The target is a putative pterin-4-alpha-carbinolamine dehydratase from Methanobacteriaceae.

Target sequence: MSLPQLLSQKEIEQNSSQLDNWSVLENRYLVSVFEFPDFVNALEFTVKVGLVAEEMQHHPEINLSWGKVALEITTDDMGGLTELDFLFALKVNKLFE

Starting antibody Fv, numbered sequentially along each chain: VH: EVQLQQSGAELVKPGASVKLSCTASGFSITTRSIHWVKQRPEQGLEWIGRIRLRMGSIKYDPKFQGKATITADTSSNSAYLQLSSLTSEDTAVYYCSRGNVLLDDDYWGQGTLVTVSA VL: DIQMTQSPSSLSASLGGKVTITCKASQDIYNALAWYQHKPGKGPRLLIHYADKLQPGIPSRFSGSGSGRDYSFSISNLEPEDIATYYCLQDYLTSTFGGGTKLEIK

Co-folded model of the target and the binder:
């Protein structure tokens, strides 16, 4: 993988326009909420998200509740968003489809 | 068994519109994205766009904005590609697909030939 | 837009030989790349996903490699059924096919 670099505001806007179902918060975080019919489906999704995070060695905050998984990710080492955050979001979207 | 069944070949006149169907069996189109791909013999494969019903999202390649309209009907488990203002450049085989490079998912319809002829 | 440059556009090789096809992206695509085989009268067939992961049921003589912007696909021990056109597809945020490579076997 390429070393992550901090994205400019324009780069964040360009990438965000191509990414479904995620919002940019404070020019620093990617956030999304995924909804499910019950807790078991939300839990199964959470496990899959965790496996993506471990494979990438890039970890979100995960908030699991009944029928709902809320995610937030940033590149803490860089103090903002990098392409790794967008790649993570893209992989998570593919899990949800 | 997962299958994508596409509608039959179309012979249409320039300036008309055509609507192609792609009916899924073995899965719900609400749980997977459906992609459309154009294939012309000498120009190769071109990605047209996709629909992700679960996310309420439809995306097109800029070259097909205004030319293509992708829709779906969950009651018939079908996706559709409408092509408008047809020209000879629209003569092609059109495929629907449930392919996804990150999830190693690879299911394609059999293709629909559209011929635009005066 | 991410552009994909696939090389060569055509090639000819002998049975039992080896061929290599390349795709170069206009930016990093983080291994979000697939290789497809396309034969006339059939839909495309996925061979390799995520740059180097062989699809179930695909013979190990097919392989993929690369990272960043530069990706390669190889077929060893060429067989007559390998006559086809091969495409890369990038799927990072957008989707783009390479121009294709028509393989002939003499």
């Amino acid at each position: 993988m390429s070393l992550p670099q901090l994205l400019s505001q324009k780069e964040i806007e360009q990438n965000s326009s191509q990414l479904d179902n995620w919002s940019v918060l404070e020019n620093r975080y990617l956030v999304s909420v995924f909804e499910f019919p019950d807790f078991v489906n939300a839990l199964e999704f959470t496990v899959k998200v965790g496996l993506v995070a471990e494979e990438m060695q890039h970890h979100p905050e995960i908030n699991l509740s009944w029928g709902k998984v809320a995610l937030e990710i940033t590149t803490d080492d860089m103090g903002g968003l990098t392409e790794l955050d967008f790649l993570f979001a893209l992989k998570v979207n593919k899990l949800f489809e | 068994e997962v299958q994508l069944q596409q509608s039959g070949a179309e012979l249409v006149k320039p300036g008309a519109s055509v609507k192609l169907s792609c009916t899924a069996s073995g899965f719900s189109i609400t749980t997977r994205s459906i992609h459309w791909v154009k294939q012309r013999p000498e120009q190769g494969l071109e990605w047209i766009g996709r629909i992700r019903l679960r996310m309420g999202s439809i995306k097109y390649d800029p070259k097909f904005q205004g030319k293509a309209t992708i829709t779906a009907d969950t009651s018939s488990n079908s996706a559709y590609l409408q092509l408008s203002s047809l020209t000879s450049e629209d003569t092609a085989v059109y495929y629907c697909s449930r392919g996804n490079v990150l999830l190693d998912d690879d299911y394609w319809g059999q293709g629909t030939l559209v011929t635009v002829s005066a | 837009d991410i552009q994909m440059t696939q090389s060569p556009s055509s090639l000819s090789a002998s049975l039992g030989g080896k061929v290599t096809i390349t795709c170069k992206a206009s930016q990093d695509i983080y291994n979000a790349l697939a290789w497809y085989q396309h034969k006339p009268g059939k839909g495309p067939r996925l061979l390799i996903h995520y740059a180097d992961k062989l699809q179930p049921g695909i013979p190990s003589r097919f392989s993929g490699s690369g990272s960043g912007r530069d990706y390669s696909f190889s077929i060893s021990n060429l067989e007559p059924e390998d006559i086809a056109t091969y495409y890369c597809l990038q799927d990072y945020l957008t989707s783009t096919f390479g121009g294709g490579t028509k393989l002939e076997i003499k």

Every structure and binding effect described here is computed, and none is measured.

What happens to the starting design with proline in place of heavy Arg54 and lysine in place of heavy Asn100? Arg54, in CDR-H2, hydrogen-bonds to the backbone of target Phe96 and rests against Phe96 and the terminal Glu97. Asn100, in CDR-H3, hydrogen-bonds to Glu97.

Result: The variant is a far poorer predicted binder, with no reliable pose, so the starting design remains the running best. Proline cannot donate arginine's hydrogen bond and may distort the loop, though either mutation could be responsible.

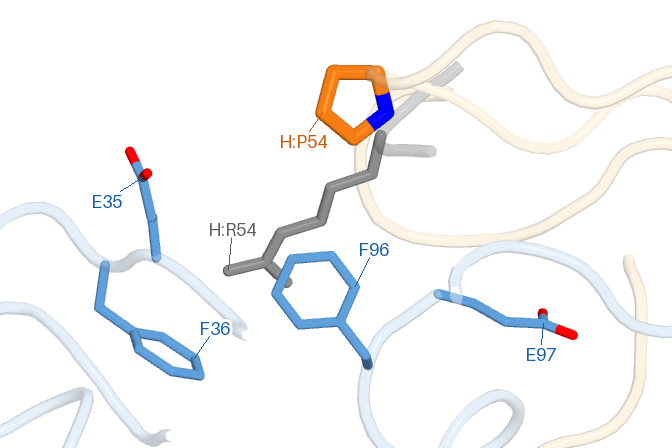
Proline in place of heavy Arg54, laid onto the earlier pose near target Phe96 and Glu97, with the old side chain gray, the new one orange and target residues blue. Here and below, any dashes link polar atoms that lie close in one sampled model; a bond that most other predictions lack is treated as absent in the text.

How does the design fare with tyrosine in place of heavy Ser33 and phenylalanine in place of light Tyr30? Ser33, in CDR-H1, hydrogen-bonds to target Glu97, while Tyr30, in CDR-L1, lies against the target's helical Glu83 and Leu87.

Result: Predicted binding is about the same, and neither mutation is kept. Tyr33 hydrogen-bonds to target Asp20 and touches Lys94, while Phe30 retains the old packing and adds Met1. Heavy Arg32 gains a salt bridge to Glu97 as heavy Arg52 loses one to Asp20, so gains and losses may cancel.

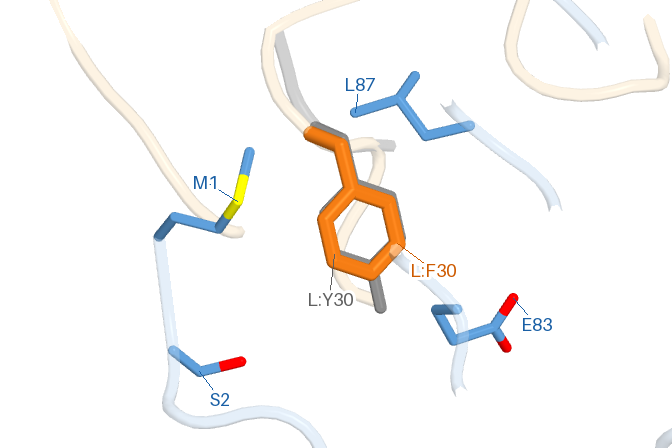
Phenylalanine in place of light Tyr30, with target Met1, Glu83 and Leu87.

What comes of leucine in place of both heavy Met55 and light Tyr92? Met55, in CDR-H2, nestles against target Asn21, Asn93 and Phe96. Tyr92, in CDR-L3, hydrogen-bonds to Glu83 and covers Glu83 and Leu87.

Result: The pair is computed to be strongly unfavorable, yields no dependable complex and is dropped. Leucine lacks both methionine's reach and tyrosine's broad ring, and either loss might matter.

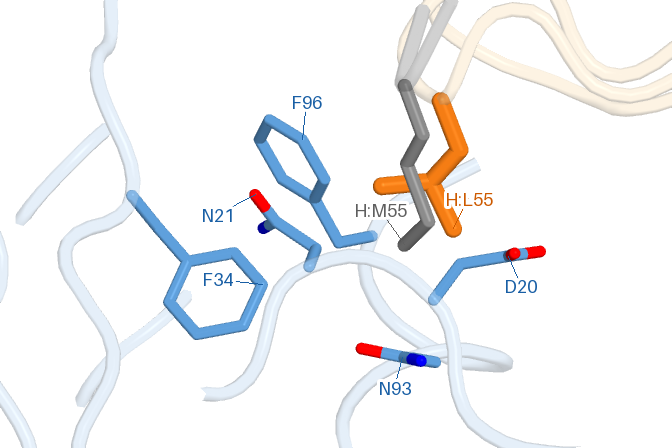
Leucine in place of heavy Met55, with target Asn21, Asn93 and Phe96.

What is the effect of isoleucine in place of heavy Thr31 and serine in place of light Asp91? Thr31, in CDR-H1, only grazes target Glu97, while Asp91, in CDR-L3, forms a salt bridge with the target's helical Lys94.

Result: This is a much poorer predicted binder, with an uncertain placement, and the running best stands. Removing the charge opposite Lys94 is the likelier cause, although the mutations are not tested separately.

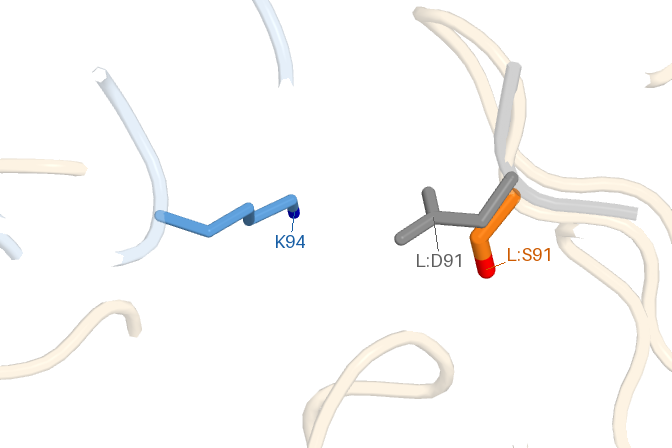
Serine in place of light Asp91, with target Lys94.

How does the light chain respond to leucine in place of both Asp28 and Tyr50? Asp28, in CDR-L1, hydrogen-bonds to target Ser2, and Tyr50, in CDR-L2, leans on target Lys91.

Result: Computed to be highly unfavorable, the pair gives no trustworthy pose and is set aside. Leucine's side chain cannot hydrogen-bond to Ser2 and offers lysine no aromatic face, and either could contribute.

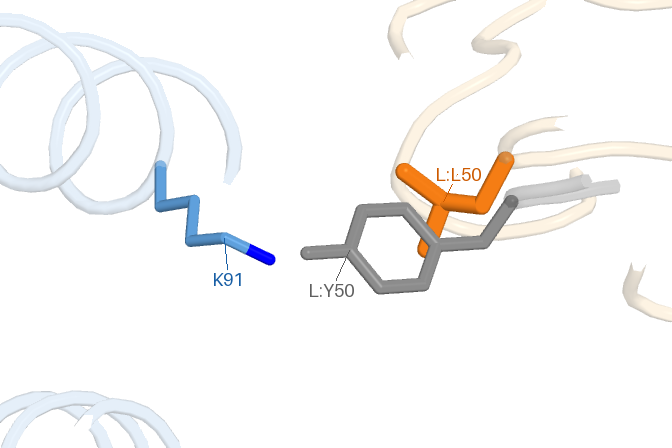
Leucine in place of light Tyr50, with target Lys91.

What about phenylalanine in place of light Asp91 and isoleucine in place of light Tyr92? These neighbors supply the salt bridge to target Lys94 and the contacts with Glu83 and Leu87, respectively.

Result: The variant is a far poorer predicted binder that cannot be placed with confidence, so the starting design stays. Purely hydrophobic side chains probably leave the target's charged groups without partners here.

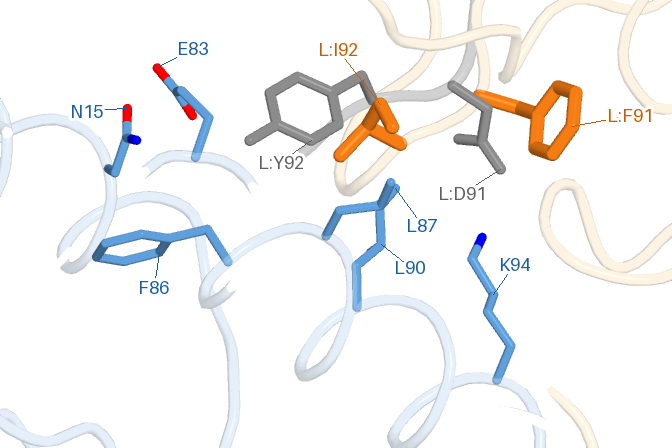
Phenylalanine in place of light Asp91 and isoleucine in place of light Tyr92, laid onto the earlier pose near target Glu83, Leu87 and Lys94.

What follows from phenylalanine in place of heavy Arg54 and arginine in place of heavy Lys59? Arg54 holds the backbone of target Phe96, while Lys59, also in CDR-H2, hydrogen-bonds to the side chain and backbone of target Gln18.

Result: These mutations are computed to be very unfavorable, leave the pose unresolved and are discarded. Arginine preserves the charge at heavy 59, so suspicion falls more on the loss of a charged hydrogen-bond donor at heavy 54.

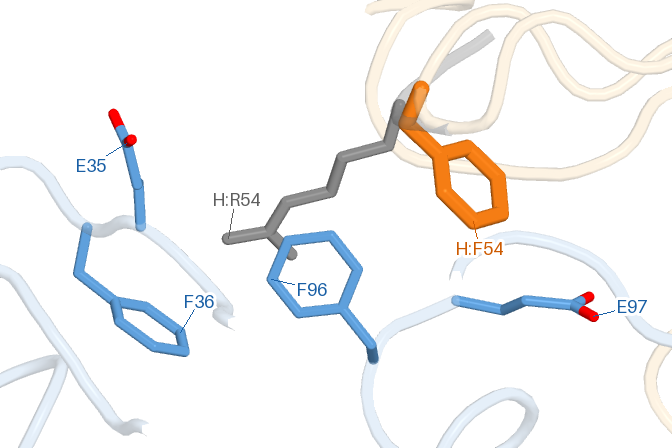
Phenylalanine in place of heavy Arg54, with target Phe96 and Glu97.

What happens with phenylalanine in place of heavy Met55 and tyrosine in place of light Leu93? Met55 touches target Asn21, Asn93 and Phe96, and Leu93, in CDR-L3, sits against target Asn15, Gln18 and Leu19.

Result: The variant is a better predicted binder and becomes the running best. Phe55 adds contact with target Asp20 and Phe34. Tyr93 keeps leucine's partners, reaches Leu90 and hydrogen-bonds to Asn15, so a ring with a polar tip seems to suit this mixed surface. Meanwhile, light Tyr30 takes over the Glu83 hydrogen bond from light Tyr92. This round alone cannot apportion the credit.

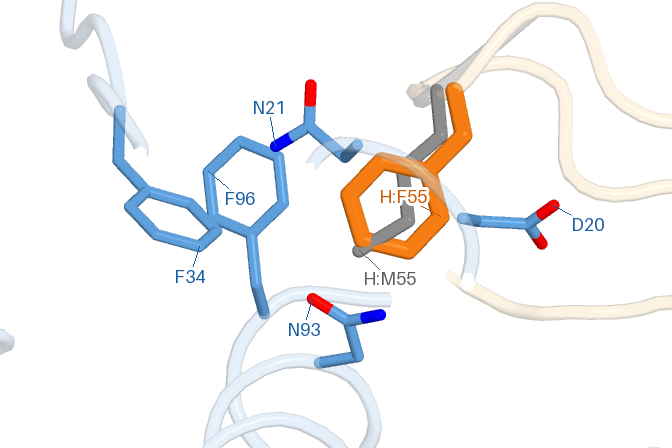
Phenylalanine in place of heavy Met55, with target Asp20, Asn21, Phe34, Asn93 and Phe96.

How does the running best fare with alanine in place of heavy Ser33? The serine hydrogen-bonds to target Glu97.

Result: The mutation is computed to be favorable and is carried forward. Alanine makes only faint contact with Glu97, so the contacts do not explain the gain. Serine's hydrogen bond appears dispensable, perhaps because Glu97 has other partners.

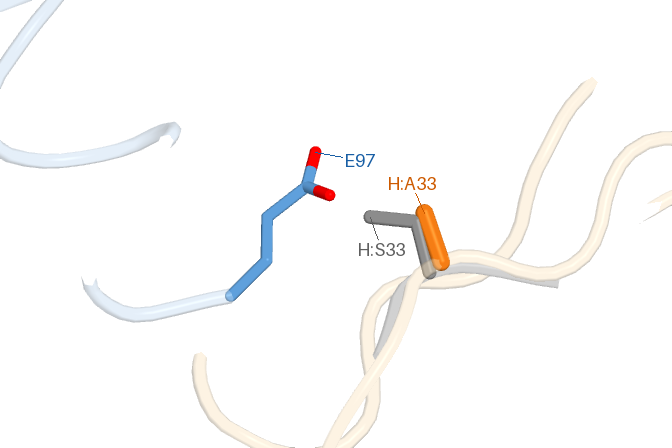
Alanine in place of heavy Ser33, with target Glu97.

What comes of methionine in place of heavy Phe55, restoring the original residue? The ring touches target Asp20, Asn21, Phe34, Asn93 and Phe96.

Result: A better predicted binder emerges and takes over as the running best. Methionine gives up Asp20 and Phe34 but reaches Glu97, and heavy Lys59 gains a salt bridge to Asp20. A flexible side chain may fit better here, which also suggests that light Tyr93 drove the earlier paired gain.

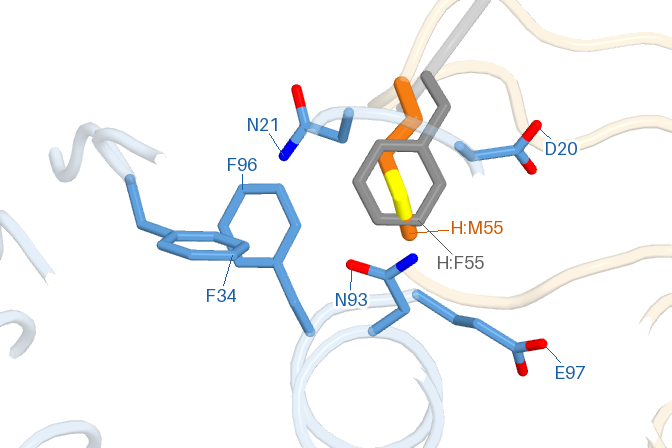
Methionine in place of heavy Phe55, with target Asn21, Asn93, Phe96 and Glu97.

What is the effect of phenylalanine in place of light Tyr30 on its own? The tyrosine rests on target Glu83 and Leu87.

Result: The mutation is computed to be roughly neutral, and Tyr30 stays. Phenylalanine covers the same residues, suggesting that the hydroxyl adds little.

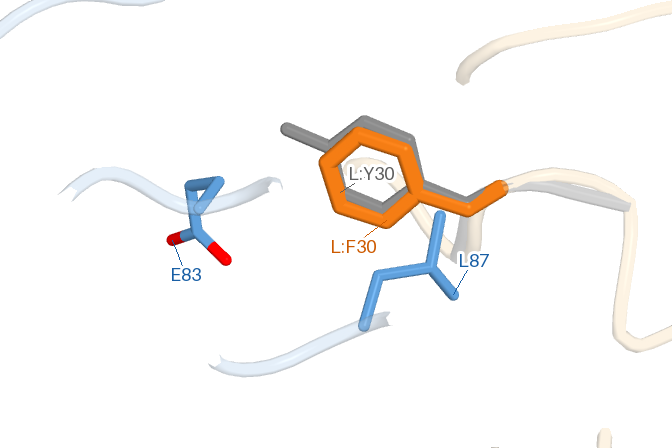
Phenylalanine in place of light Tyr30, with target Glu83 and Leu87.

How does the design respond to glutamine in place of heavy Arg54? The arginine hydrogen-bonds to the backbone of target Phe96 and lies along Phe96 and Glu97.

Result: This single mutation makes a far poorer predicted binder and is not kept. Glutamine still touches Phe96 but loses the hydrogen bond and Glu97, and heavy Val101 and light Tyr92 lose contacts with target Lys94. Arginine's length and positive charge probably suit the target's acidic chain end, consistent with the proline and phenylalanine rounds.

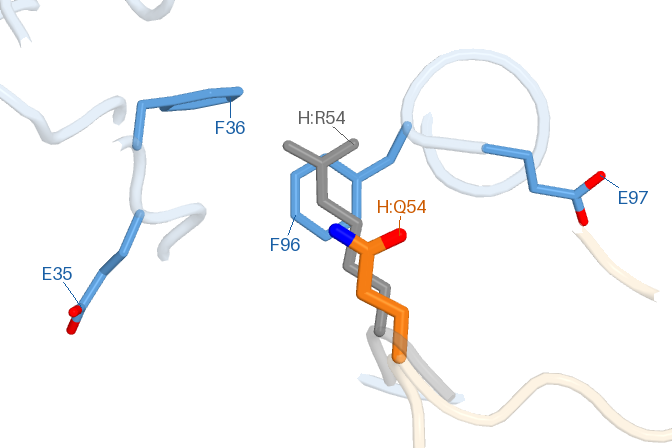
Glutamine in place of heavy Arg54, with target Phe96 and Glu97.

What follows from valine in place of heavy Arg54 and arginine in place of heavy Asn100? Arg54 engages target Phe96 and Glu97. Asn100 now packs against target Lys94 and hydrogen-bonds to its backbone and to Glu97.

Result: The combination is computed to be strongly unfavorable, leaving the running best unchanged. Valine retains only packing on Phe96, and Arg100 scarcely reaches Glu97. Losing Arg54 could account for this by itself, so the cost at heavy 100 remains uncertain.

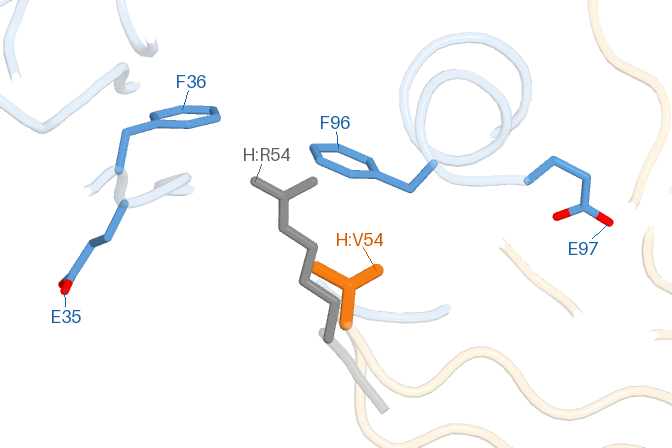
Valine in place of heavy Arg54, with target Phe96 and Glu97.

What about lysine in place of light Tyr50? The tyrosine now both packs against target Lys91 and hydrogen-bonds to it.

Result: The variant is a poorer predicted binder, and Tyr50 is retained. Lysine forms a salt bridge with target Glu55 but abandons Lys91. The ion pair apparently cannot replace the ring, which leucine also lacks.

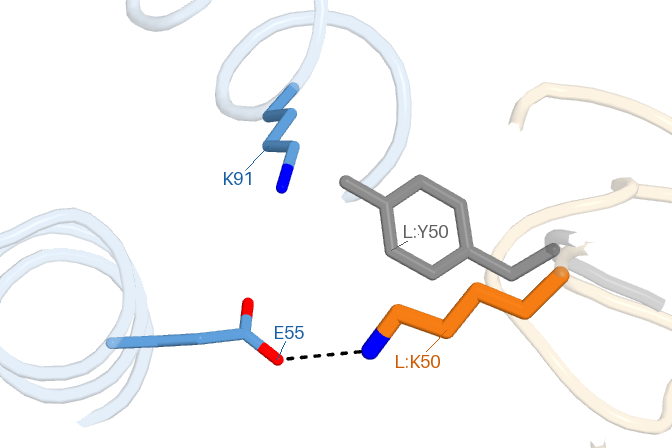
Lysine in place of light Tyr50, with target Glu55 and Lys91.

What happens with lysine in place of heavy Arg32 and leucine in place of light Ala32? Arg32, in CDR-H1, shares a backbone-to-backbone hydrogen bond with target Glu97, while Ala32, in CDR-L1, has no consistent target contact.

Result: Together they are computed to be favorable, and both are kept. Lys32 only brushes Glu97, whereas Leu32 packs against target Lys94. Light Tyr50 also gains a hydrogen bond to Glu55, and light Tyr30 reaches Met1. Leucine may fill a gap beside lysine's hydrocarbon stem, but neither mutation is tested alone.

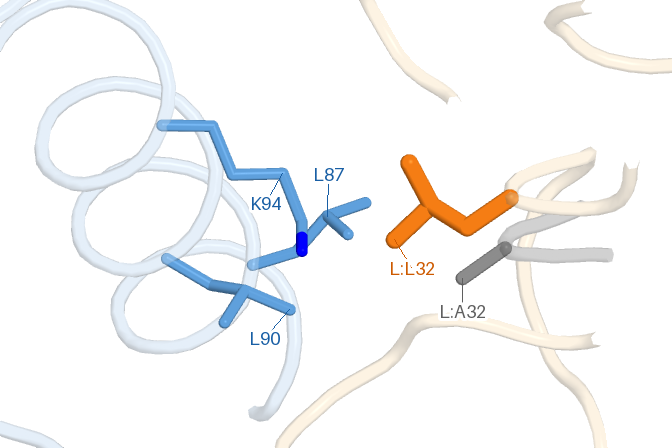
Leucine in place of light Ala32, with target Leu87, Leu90 and Lys94.

This design is the overall best, a far better predicted binder than the start, with a confidently modelled interface. It carries heavy Lys32 and Ala33 and light Leu32 and Tyr93.

Final sequences: VH: EVQLQQSGAELVKPGASVKLSCTASGFSITTKAIHWVKQRPEQGLEWIGRIRLRMGSIKYDPKFQGKATITADTSSNSAYLQLSSLTSEDTAVYYCSRGNVLLDDDYWGQGTLVTVSA VL: DIQMTQSPSSLSASLGGKVTITCKASQDIYNLLAWYQHKPGKGPRLLIHYADKLQPGIPSRFSGSGSGRDYSFSISNLEPEDIATYYCLQDYYTSTFGGGTKLEIK

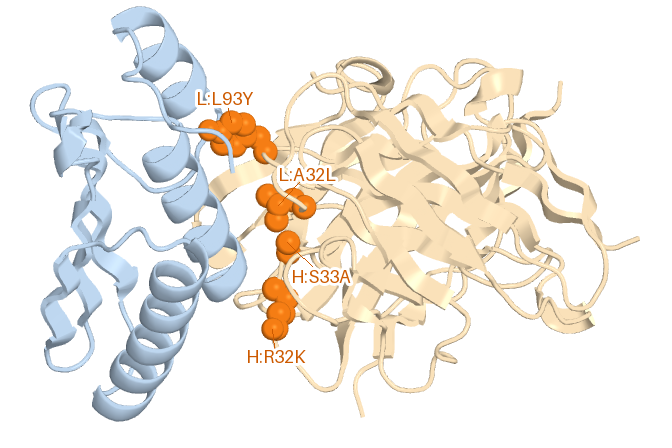
The whole final complex, with the target pale blue, the binder pale orange and side chains that differ from the start as orange spheres.

What does this target want from a binder? At its Phe96 and Glu97 end, the predictions favor arginine at heavy 54, the clearest requirement, with flexible methionine at heavy 55 and small alanine at heavy 33. Target Asp20 is met by positive charges from heavy Arg50, Arg52 and Lys59. Target Lys94 is surrounded by acidic light Asp91, polar heavy Asn100 and hydrophobic light Leu32 and heavy Leu102, though their separate contributions are untested.

Along the target's helices, the predictions favor aromatic side chains: tyrosine at light 50 for Lys91 and Glu55, at light 92 for Leu87 and Leu90, and at light 93 for the patch from Asn15 to Leu19. Either tyrosine or phenylalanine serves at light 30. They disfavor replacing heavy Arg54 or trading the light Tyr50 ring for a charge and, on the weaker evidence of paired mutations, neutralizing light Asp91 or making light Tyr92 aliphatic.